Student: The target is a DUF4440 domain-containing protein from Trichococcus ilyis. Its site mixes charged arginines with aromatic rings, a methionine and strand backbone. How does one antibody Fv satisfy them all?

Target sequence: MILQVYRKYHEYMVEKNTLALSVLLDDAFELVHMTGYAQTKNEWLDQIDAEAMRYYSSAEKDVTVSGRNDTATITGRNLVDARINGYRNTWRLQLEMEFLKRNGIWTIIYATASAY

Starting Fv: VH: EVQLQQSGPELVQPGASVKISCKTSGYDFTKKDIHWVKQSHGKSLEWIGGIDPDDGKASYKQSFKDKATLTVDKSSSTAYMELNSLTSEDSAVYYCATNNFLYWGQGTLVTVSA VL: DILLTQSPAILSVSPGERVSFSCRASQSVLLILHWFQQRINGSPRLLIEYASVLQSGIPSRFSGSGSGTDFTLTINSVESEDIADYYCQQIFDLPATFGSGTKLEIK

Predicted structure:
């Protein structure tokens, strides 16, 4: 179920478990940040490993799921305690995530972050 | 109850340095950054910098990099800001604040004598 | 640095009137715009975060709106205790910046 993948994404991100996080993400995954910068999978995972992006907690506030067959979208709103660009804050972060099912396995193929 | 208690007013001569303290209580000191803000009389607020109390790393607005030095003492849950080479332009009220600027100290008036 | 321009510099209104404070950002800060009240001899007090989220303990006569570059703080019915300076702030991008402030006076 893609909701479980969404929740594991946050859990692994907070834990700095980039090996497990990499399994959830498609090889061509990109994260578009609130600034509009599109960050590649390897670039984002490297920044987590280096603590250039450090996530301390993520509290789920609202999640909507849509999709059918082998495609789906989650729009999730979380309160994320993170240090980003040197500044630690509790961010009101909305993620729109796109999922694709291949060979019975759901992976995250694209994510867009915005404020809410 | 979260509280930030700042040291008292300072009257100093040009060229001197001052060190302002910000003693925190009511929360885990290592879990929130401490920010410092300048307010000159009758003027707006200006962010000076912030410090991560867990590892002591500080960041500064470019204009304050050579003016201010931010430090912490974890054992006393206290943050410090030192201002060096004071001039009349440094006369202001200085505030400390937590993450998201939710909790503020009472301010410390620094007056550089005329 | 992101410039926040507040207008007008001074608002002078009668008790019970509705008043609005304007803040314009030099570039989009999305919703990451906060509002503070500062009474004379007081520390800044957070009223609104993320353009519209009212802080706990703040009277419901305060509200905020806007996104991107244009933001508004509104007091639905001004009370004498609202005499203060009001500042907008962005923390979308470093350095954090504040607007020049709007002084609220009661006639």
């Amino acid at each position: 179920m893609i909701l479980q993948v969404y929740r594991k994404y946050h859990e692994y991100m907070v834990e700095k478990n980039t090996l497990a996080l990499s399994v959830l993400l498609d090889d061509a995954f990109e994260l578009v940040h609130m600034t509009g910068y599109a960050q590649t999978k390897n670039e984002w995972l490297d920044q987590i490993d280096a603590e250039a992006m450090r996530y301390y907690s993520s509290a789920e506030k609202d999640v909507t799921v849509s999709g059918r067959n082998d495609t789906a979208t989650i729009t999730g709103r979380n309160l994320v305690d993170a240090r980003i660009n040197g500044y630690r804050n509790t961010w009101r972060l909305q993620l729109e995530m796109e999922f694709l099912k291949r060979n019975g396995i759901w992976t995250i193929i694209y994510a867009t972050a915005s404020a809410y | 109850e979260v509280q930030l208690q700042q040291s008292g007013p300072e009257l100093v001569q040009p060229g001197a340095s001052v060190k302002i303290s910000c003693k925190t209580s009511g929360y885990d000191f290592t879990k929130k950054d401490i920010h410092w803000v300048k307010q000159s009389h009758g003027k707006s607020l200006e962010w000076i910098g912030g410090i991560d109390p867990d590892d002591g790393k500080a960041s500064y607005k470019q204009s304050f990099k050579d003016k201010a030095t931010l430090t912490v003492d974890k054992s006393s849950s206290t943050a410090y800001m030192e201002l060096n080479s004071l001039t009349s332009e440094d006369s202001a009220v200085y505030y400390c604040a937590t993450n998201n600027f939710l909790y503020w100290g009472q301010g410390t008036l620094v007056t550089v004598s005329a | 640095d992101i410039l926040l321009t507040q207008s007008p510099a001074i608002l002078s209104v009668s008790p019970g009137e509705r008043v609005s404070f304007s803040c314009r950002a030099s570039q989009s800060v999305l919703l990451i715009l906060h509002w503070f009240q500062q009474r004379i001899n007081g520390s800044p007090r957070l009223l609104i975060e993320y353009a519209s989220v009212l802080q706990s303990g703040i009277p419901s006569r305060f509200s905020g709106s806007g996104s991107g570059t244009d933001f508004t703080l509104t007091i639905n019915s001004v009370e004498s205790e609202d005499i203060a300076d009001y500042y907008c702030q962005q923390i979308f991008d470093l350095p954090a910046t504040f607007g020049s402030g709007t002084k609220l006076e009661i006639k």

Tutor: We can compare each candidate with the baseline, the best design so far. All structures and outcomes here are computed predictions, not measurements. Numbering is sequential along each chain. HC and LC mark the antibody's heavy and light chains, and unmarked residues are the target's.

Student: HC Asn99 grazes Arg88, while LC Tyr50 hydrogen-bonds to the Thr90 and Arg92 backbone and packs against Trp91 and Arg92. Would HC N99R/LC Y50R mature affinity?

Tutor: No, predicted affinity erodes, and no reliable pose emerges. Added positive charge near target arginines may be responsible, but neither substitution is isolated.

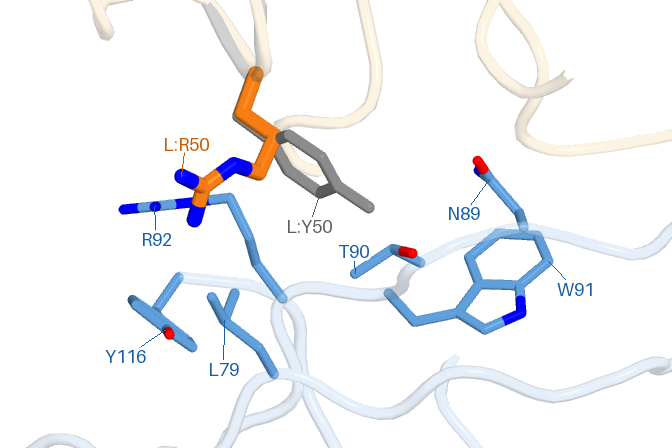
LC Y50R overlaid on the earlier pose near Thr90, Trp91 and Arg92, with the old side chain gray, the new orange and the target blue. Here and below, any dashes link polar atoms that lie close in one sampled model; the text counts only contacts that most of the models share.

Student: HC Lys31, in CDR-H1, only brushes Arg88. What's the likely effect of HC K31W?

Tutor: Likely a loss in binding. The pose becomes uncertain, so any explanation is tentative, but tryptophan may be too bulky here.

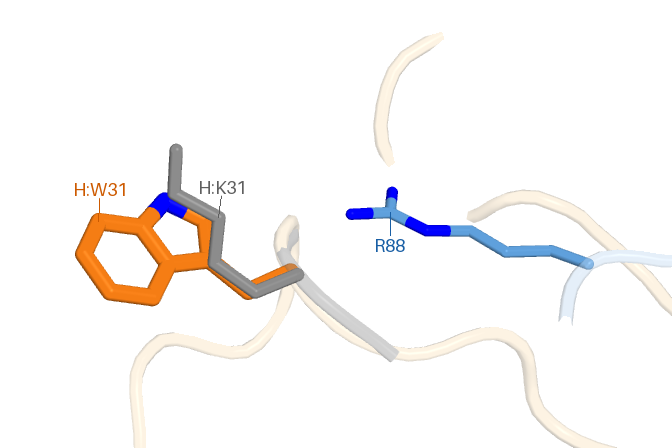
HC K31W overlaid on the earlier pose beside Arg88.

Student: LC Phe92, in CDR-L3, rests on Met34 and Thr35. Tell me whether LC F92L improves affinity.

Tutor: Yes, predicted affinity improves, and this becomes the baseline. Leucine only skims Met34, so the contacts don't explain the gain.

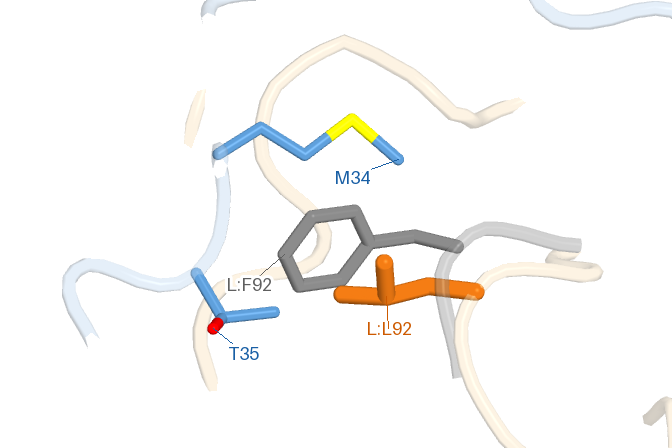
LC F92L beside Met34 and Thr35.

Student: HC Lys31 brushes Arg88, and LC Ile32 packs against Met34. Is HC K31D/LC I32V affinity-maturing?

Tutor: Yes, it is predicted to be, and both carry forward. HC Asp31 makes a backbone hydrogen bond to Arg88, while LC Val32 has no stable contact. Swapping positive for negative charge near arginine plausibly helps, though the credit can't be divided.

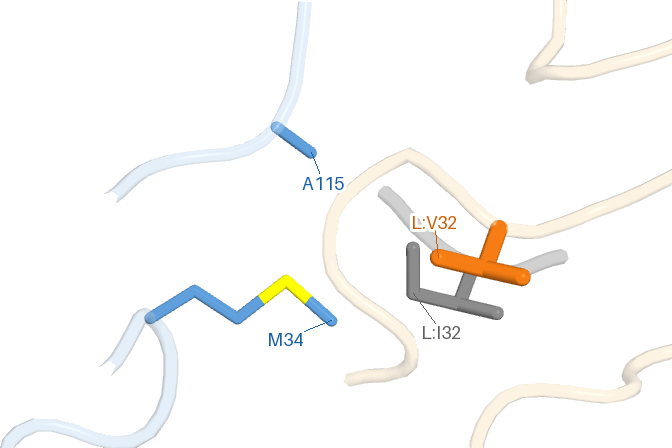
LC I32V with Met34 and Ala115.

Student: HC Asn99, in CDR-H3, now hydrogen-bonds to the Arg88 backbone. What should we expect from HC N99D?

Tutor: Likely weaker binding. Aspartate scarcely reaches Arg88, and the bond disappears. Asparagine's amide can donate a hydrogen to a backbone carbonyl, which a carboxylate cannot, and that may outweigh charge.

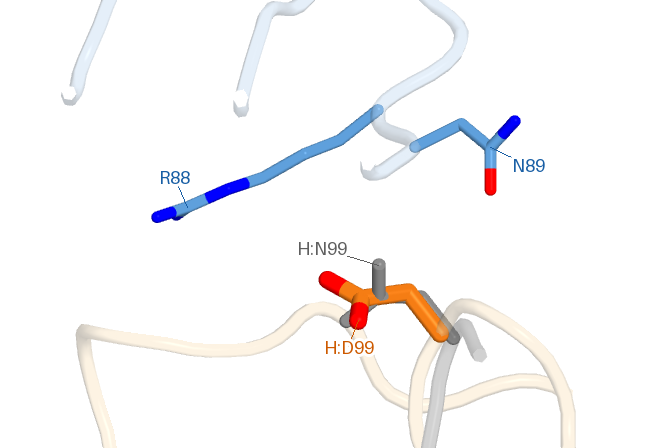
HC N99D near Arg88 and Asn89.

Student: LC Ile91 lies against Tyr87. Does LC I91P improve affinity?

Tutor: No, modelled affinity drops. Proline still packs against Tyr87, so the cost may lie in its constrained backbone or missing amide hydrogen.

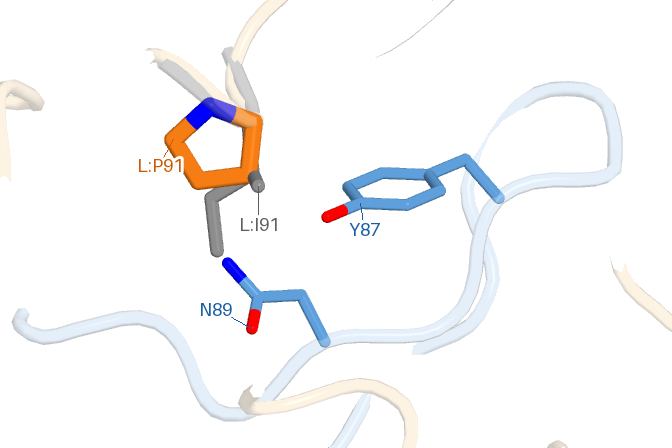
LC I91P with Tyr87 and Asn89.

Student: HC Asp31 has its backbone bond to Arg88, and LC Leu94 leans on Tyr87. Would HC D31E/LC L94N mature affinity?

Tutor: No, computed affinity erodes. HC Glu31 keeps the bond, and LC Asn94 both packs against and hydrogen-bonds to Tyr87. The contacts leave the loss unexplained, and an extra hydrogen bond evidently guarantees nothing.

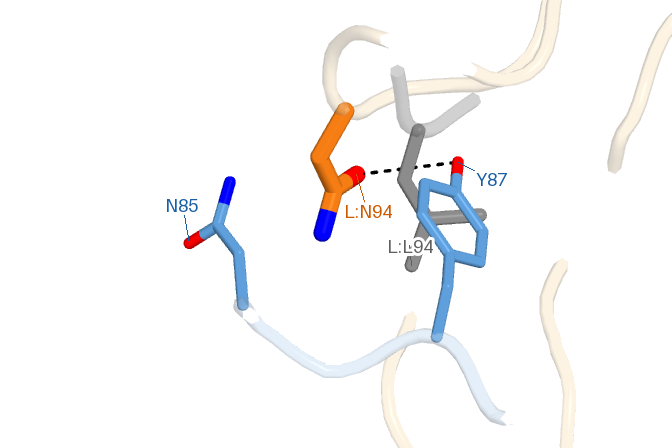
LC L94N near Asn85 and Tyr87.

Student: LC Val53, in CDR-L2, grazes Arg92, and LC Ile91 sits on Tyr87. What's the likely effect of LC V53W/I91V?

Tutor: Likely a large loss in binding. LC Trp53 packs against Arg92, and LC Val91 stays on Tyr87. The big ring might crowd the interface, but this pair alone can't establish that.

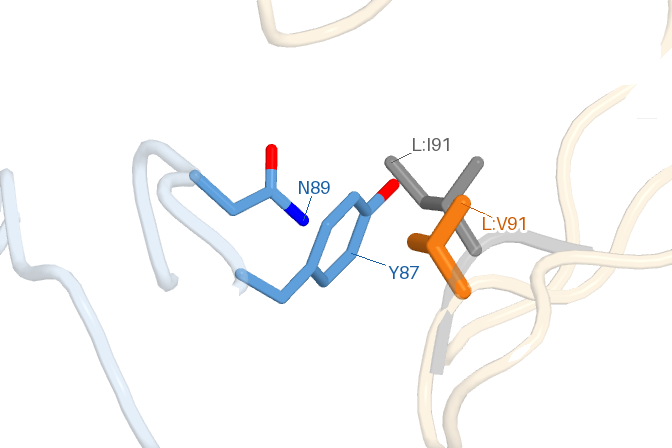
LC I91V beside Tyr87 and Asn89.

Student: Framework residue LC Glu49 just reaches Arg92. Does LC E49D/I91V, again shortening the isoleucine on Tyr87, improve affinity?

Tutor: No, predicted affinity is about steady, so the baseline stands. LC Asp49 has no lasting contact, and LC Val91 still meets Tyr87. Valine seems tolerated, which points toward tryptophan as the previous candidate's problem.

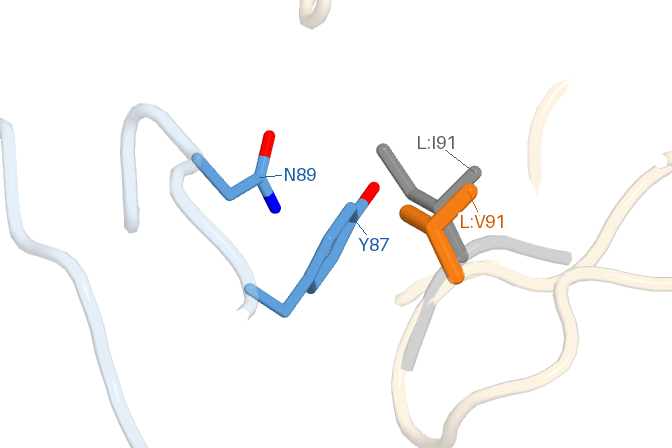
LC I91V, from the candidate with LC E49D, near Tyr87 and Asn89.

Student: LC Ala96, in CDR-L3, makes no consistent target contact. Would LC A96L count as affinity-maturing?

Tutor: Yes, it matures predicted affinity and joins the baseline. Leucine reaches Tyr87, and LC Ile91 gains backbone hydrogen bonds to Tyr87 and Asn89, although HC His35 loses its packing on Tyr87. The longer hydrophobic side chain probably fills space beside the ring and reseats it.

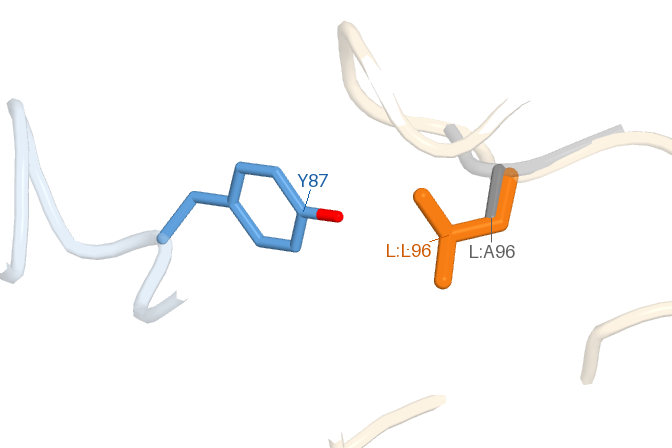
LC A96L with Tyr87.

Student: HC Asp33 forms a salt bridge with Arg83 and packs against Arg88. LC Tyr50 bonds to the Arg92 backbone and rests on Arg92 and Ala115. What's the likely effect of HC D33G/LC Y50R?

Tutor: Likely a severe loss in binding, with no dependable pose. Glycine cannot form the salt bridge, and arginine brings like charge toward Arg92. Either or both could be the cause.

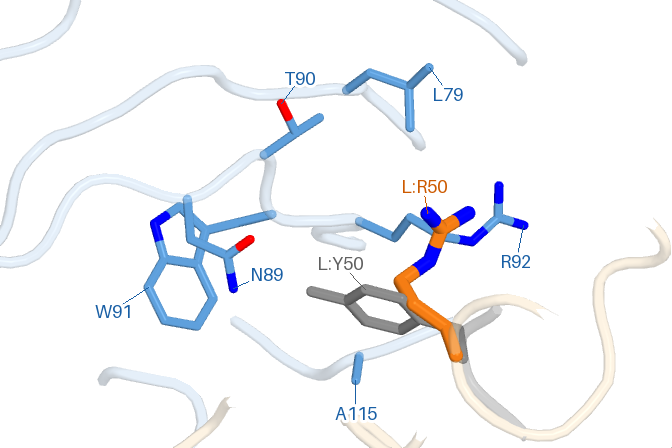
LC Y50R overlaid on the earlier pose near Trp91, Arg92 and Ala115.

Student: HC Asn99 still bonds to the Arg88 backbone. Tell me whether HC N99T improves affinity.

Tutor: No, predicted affinity drops. Threonine only brushes Arg88 and Asn89. HC Asp33 also loses its packing on Arg88, and LC Ile91 its bond to Asn89. Together with the aspartate result, this suggests the position needs an amide's reach and hydrogen donor.

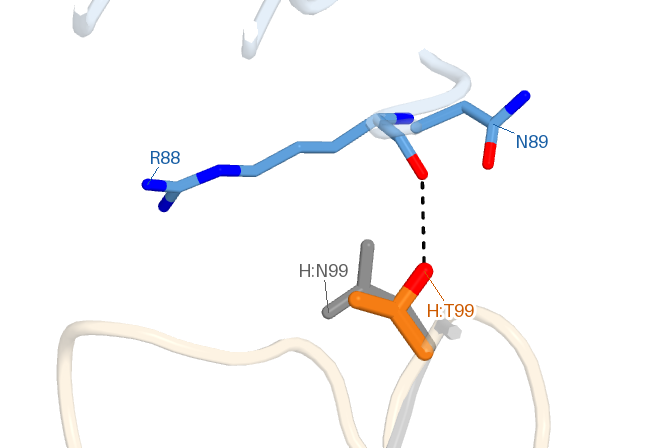
HC N99T beside Arg88 and Asn89.

Student: LC Leu30 contacts Met34, and LC Leu94 contacts Tyr87. Would LC L30I/L94Q mature affinity?

Tutor: No, computed affinity stays roughly flat, and neither is kept. LC Ile30 packs against Met34 and Thr35, and LC Gln94 against Tyr87. The replacements seem to do much the same work.

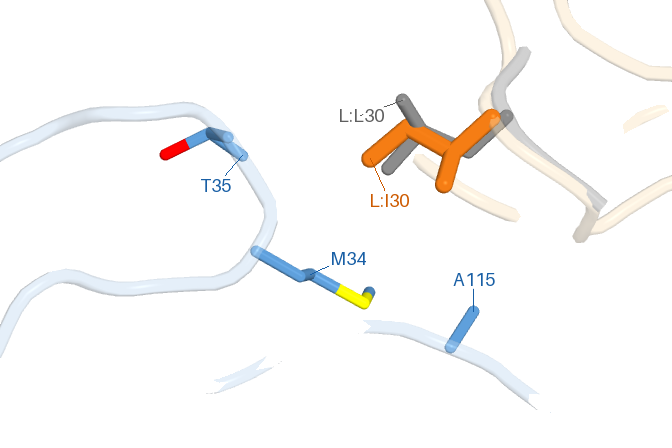
LC L30I with Met34, Thr35 and Ala115.

Student: LC Ile91 makes backbone bonds to Tyr87 and Asn89, and LC Asp93 skims Tyr87. What should we expect from LC I91G/D93M?

Tutor: Likely a gain in binding, and both enter the baseline. LC Gly91 keeps only the Tyr87 bond, and LC Met93 still just skims that residue. Greater backbone freedom would fit proline's earlier result, but removing the charge could also matter. The contacts don't settle it.

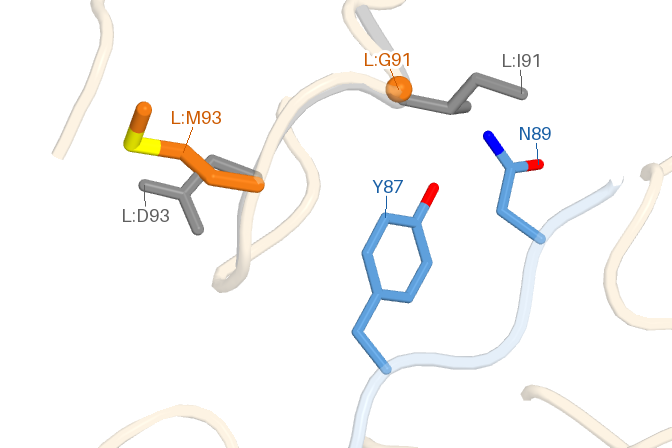
LC I91G/D93M near Tyr87 and Asn89.

Student: HC Ser59, in CDR-H2, grazes Gly86, and LC Leu94 rests on Tyr87. Does HC S59Q/LC L94F improve affinity?

Tutor: No, modelled affinity is essentially steady, and the baseline stays. HC Gln59 remains marginal, and LC Phe94 packs against Tyr87. An aromatic partner for that ring brings no apparent advantage in this pairing.

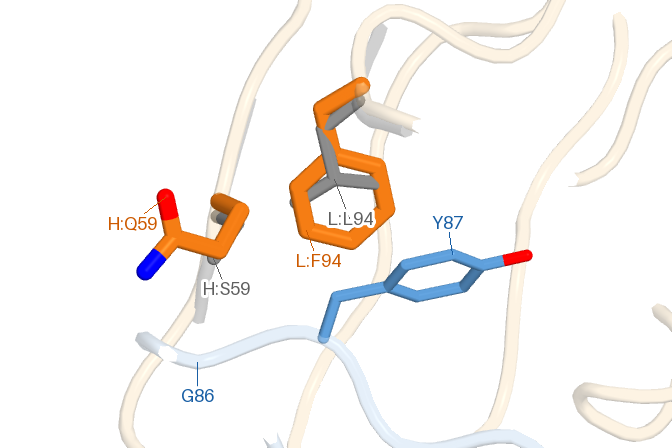
LC L94F/HC S59Q with Gly86 and Tyr87.

Student: HC Asp52 packs against Arg83 and forms a salt bridge with it, while LC Leu31 covers Ala115 and Tyr116. Is HC D52E/LC L31I affinity-maturing?

Tutor: No, predicted affinity hardly moves, so neither is adopted. All those contacts persist, presumably because one position stays acidic and the other aliphatic.

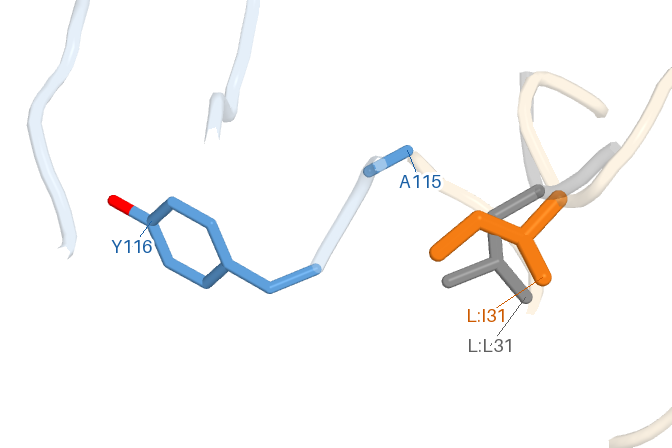
LC L31I beside Ala115 and Tyr116.

Student: Which design comes out best overall?

Tutor: The one carrying HC K31D and LC I32V/I91G/F92L/D93M/A96L. It is predicted to bind far better than the starting Fv, with a confidently modelled interface.

Final Fv: VH: EVQLQQSGPELVQPGASVKISCKTSGYDFTDKDIHWVKQSHGKSLEWIGGIDPDDGKASYKQSFKDKATLTVDKSSSTAYMELNSLTSEDSAVYYCATNNFLYWGQGTLVTVSA VL: DILLTQSPAILSVSPGERVSFSCRASQSVLLVLHWFQQRINGSPRLLIEYASVLQSGIPSRFSGSGSGTDFTLTINSVESEDIADYYCQQGLMLPLTFGSGTKLEIK

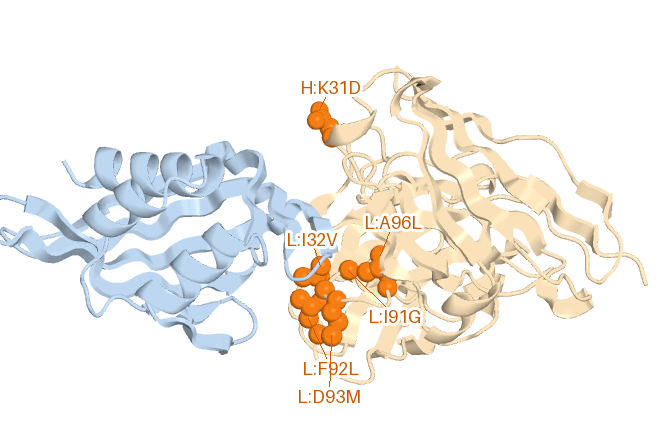
The final complex, with the target pale blue, the binder pale orange and side chains that differ from the start as orange spheres.

Student: So what does this target want from a binder?

Tutor: The predictions favor acids facing Arg83, namely HC Asp33 and either aspartate or glutamate at HC 52. Beside Arg88, they favor HC Asp31 and the neutral amide of HC Asn99, which bonds to the backbone.

Around Tyr87, they favor leucine at LC 96 and a backbone bond from LC 91, where the best design has glycine alongside LC Met93. LC 94 adds packing and appears to accept leucine, glutamine or phenylalanine. Aliphatic residues at LC 30 and 31 cover Met34, Ala115 and Tyr116, and leucine does better than phenylalanine at LC 92. LC Tyr50 holds the Thr90 and Arg92 backbone, with the small LC Val53 against Arg92.

They disfavor replacing HC Asn99, tryptophan at HC 31 and proline at LC 91. On evidence from paired substitutions only, they also caution against arginine at LC 50, tryptophan at LC 53 and removing the acid at HC 33.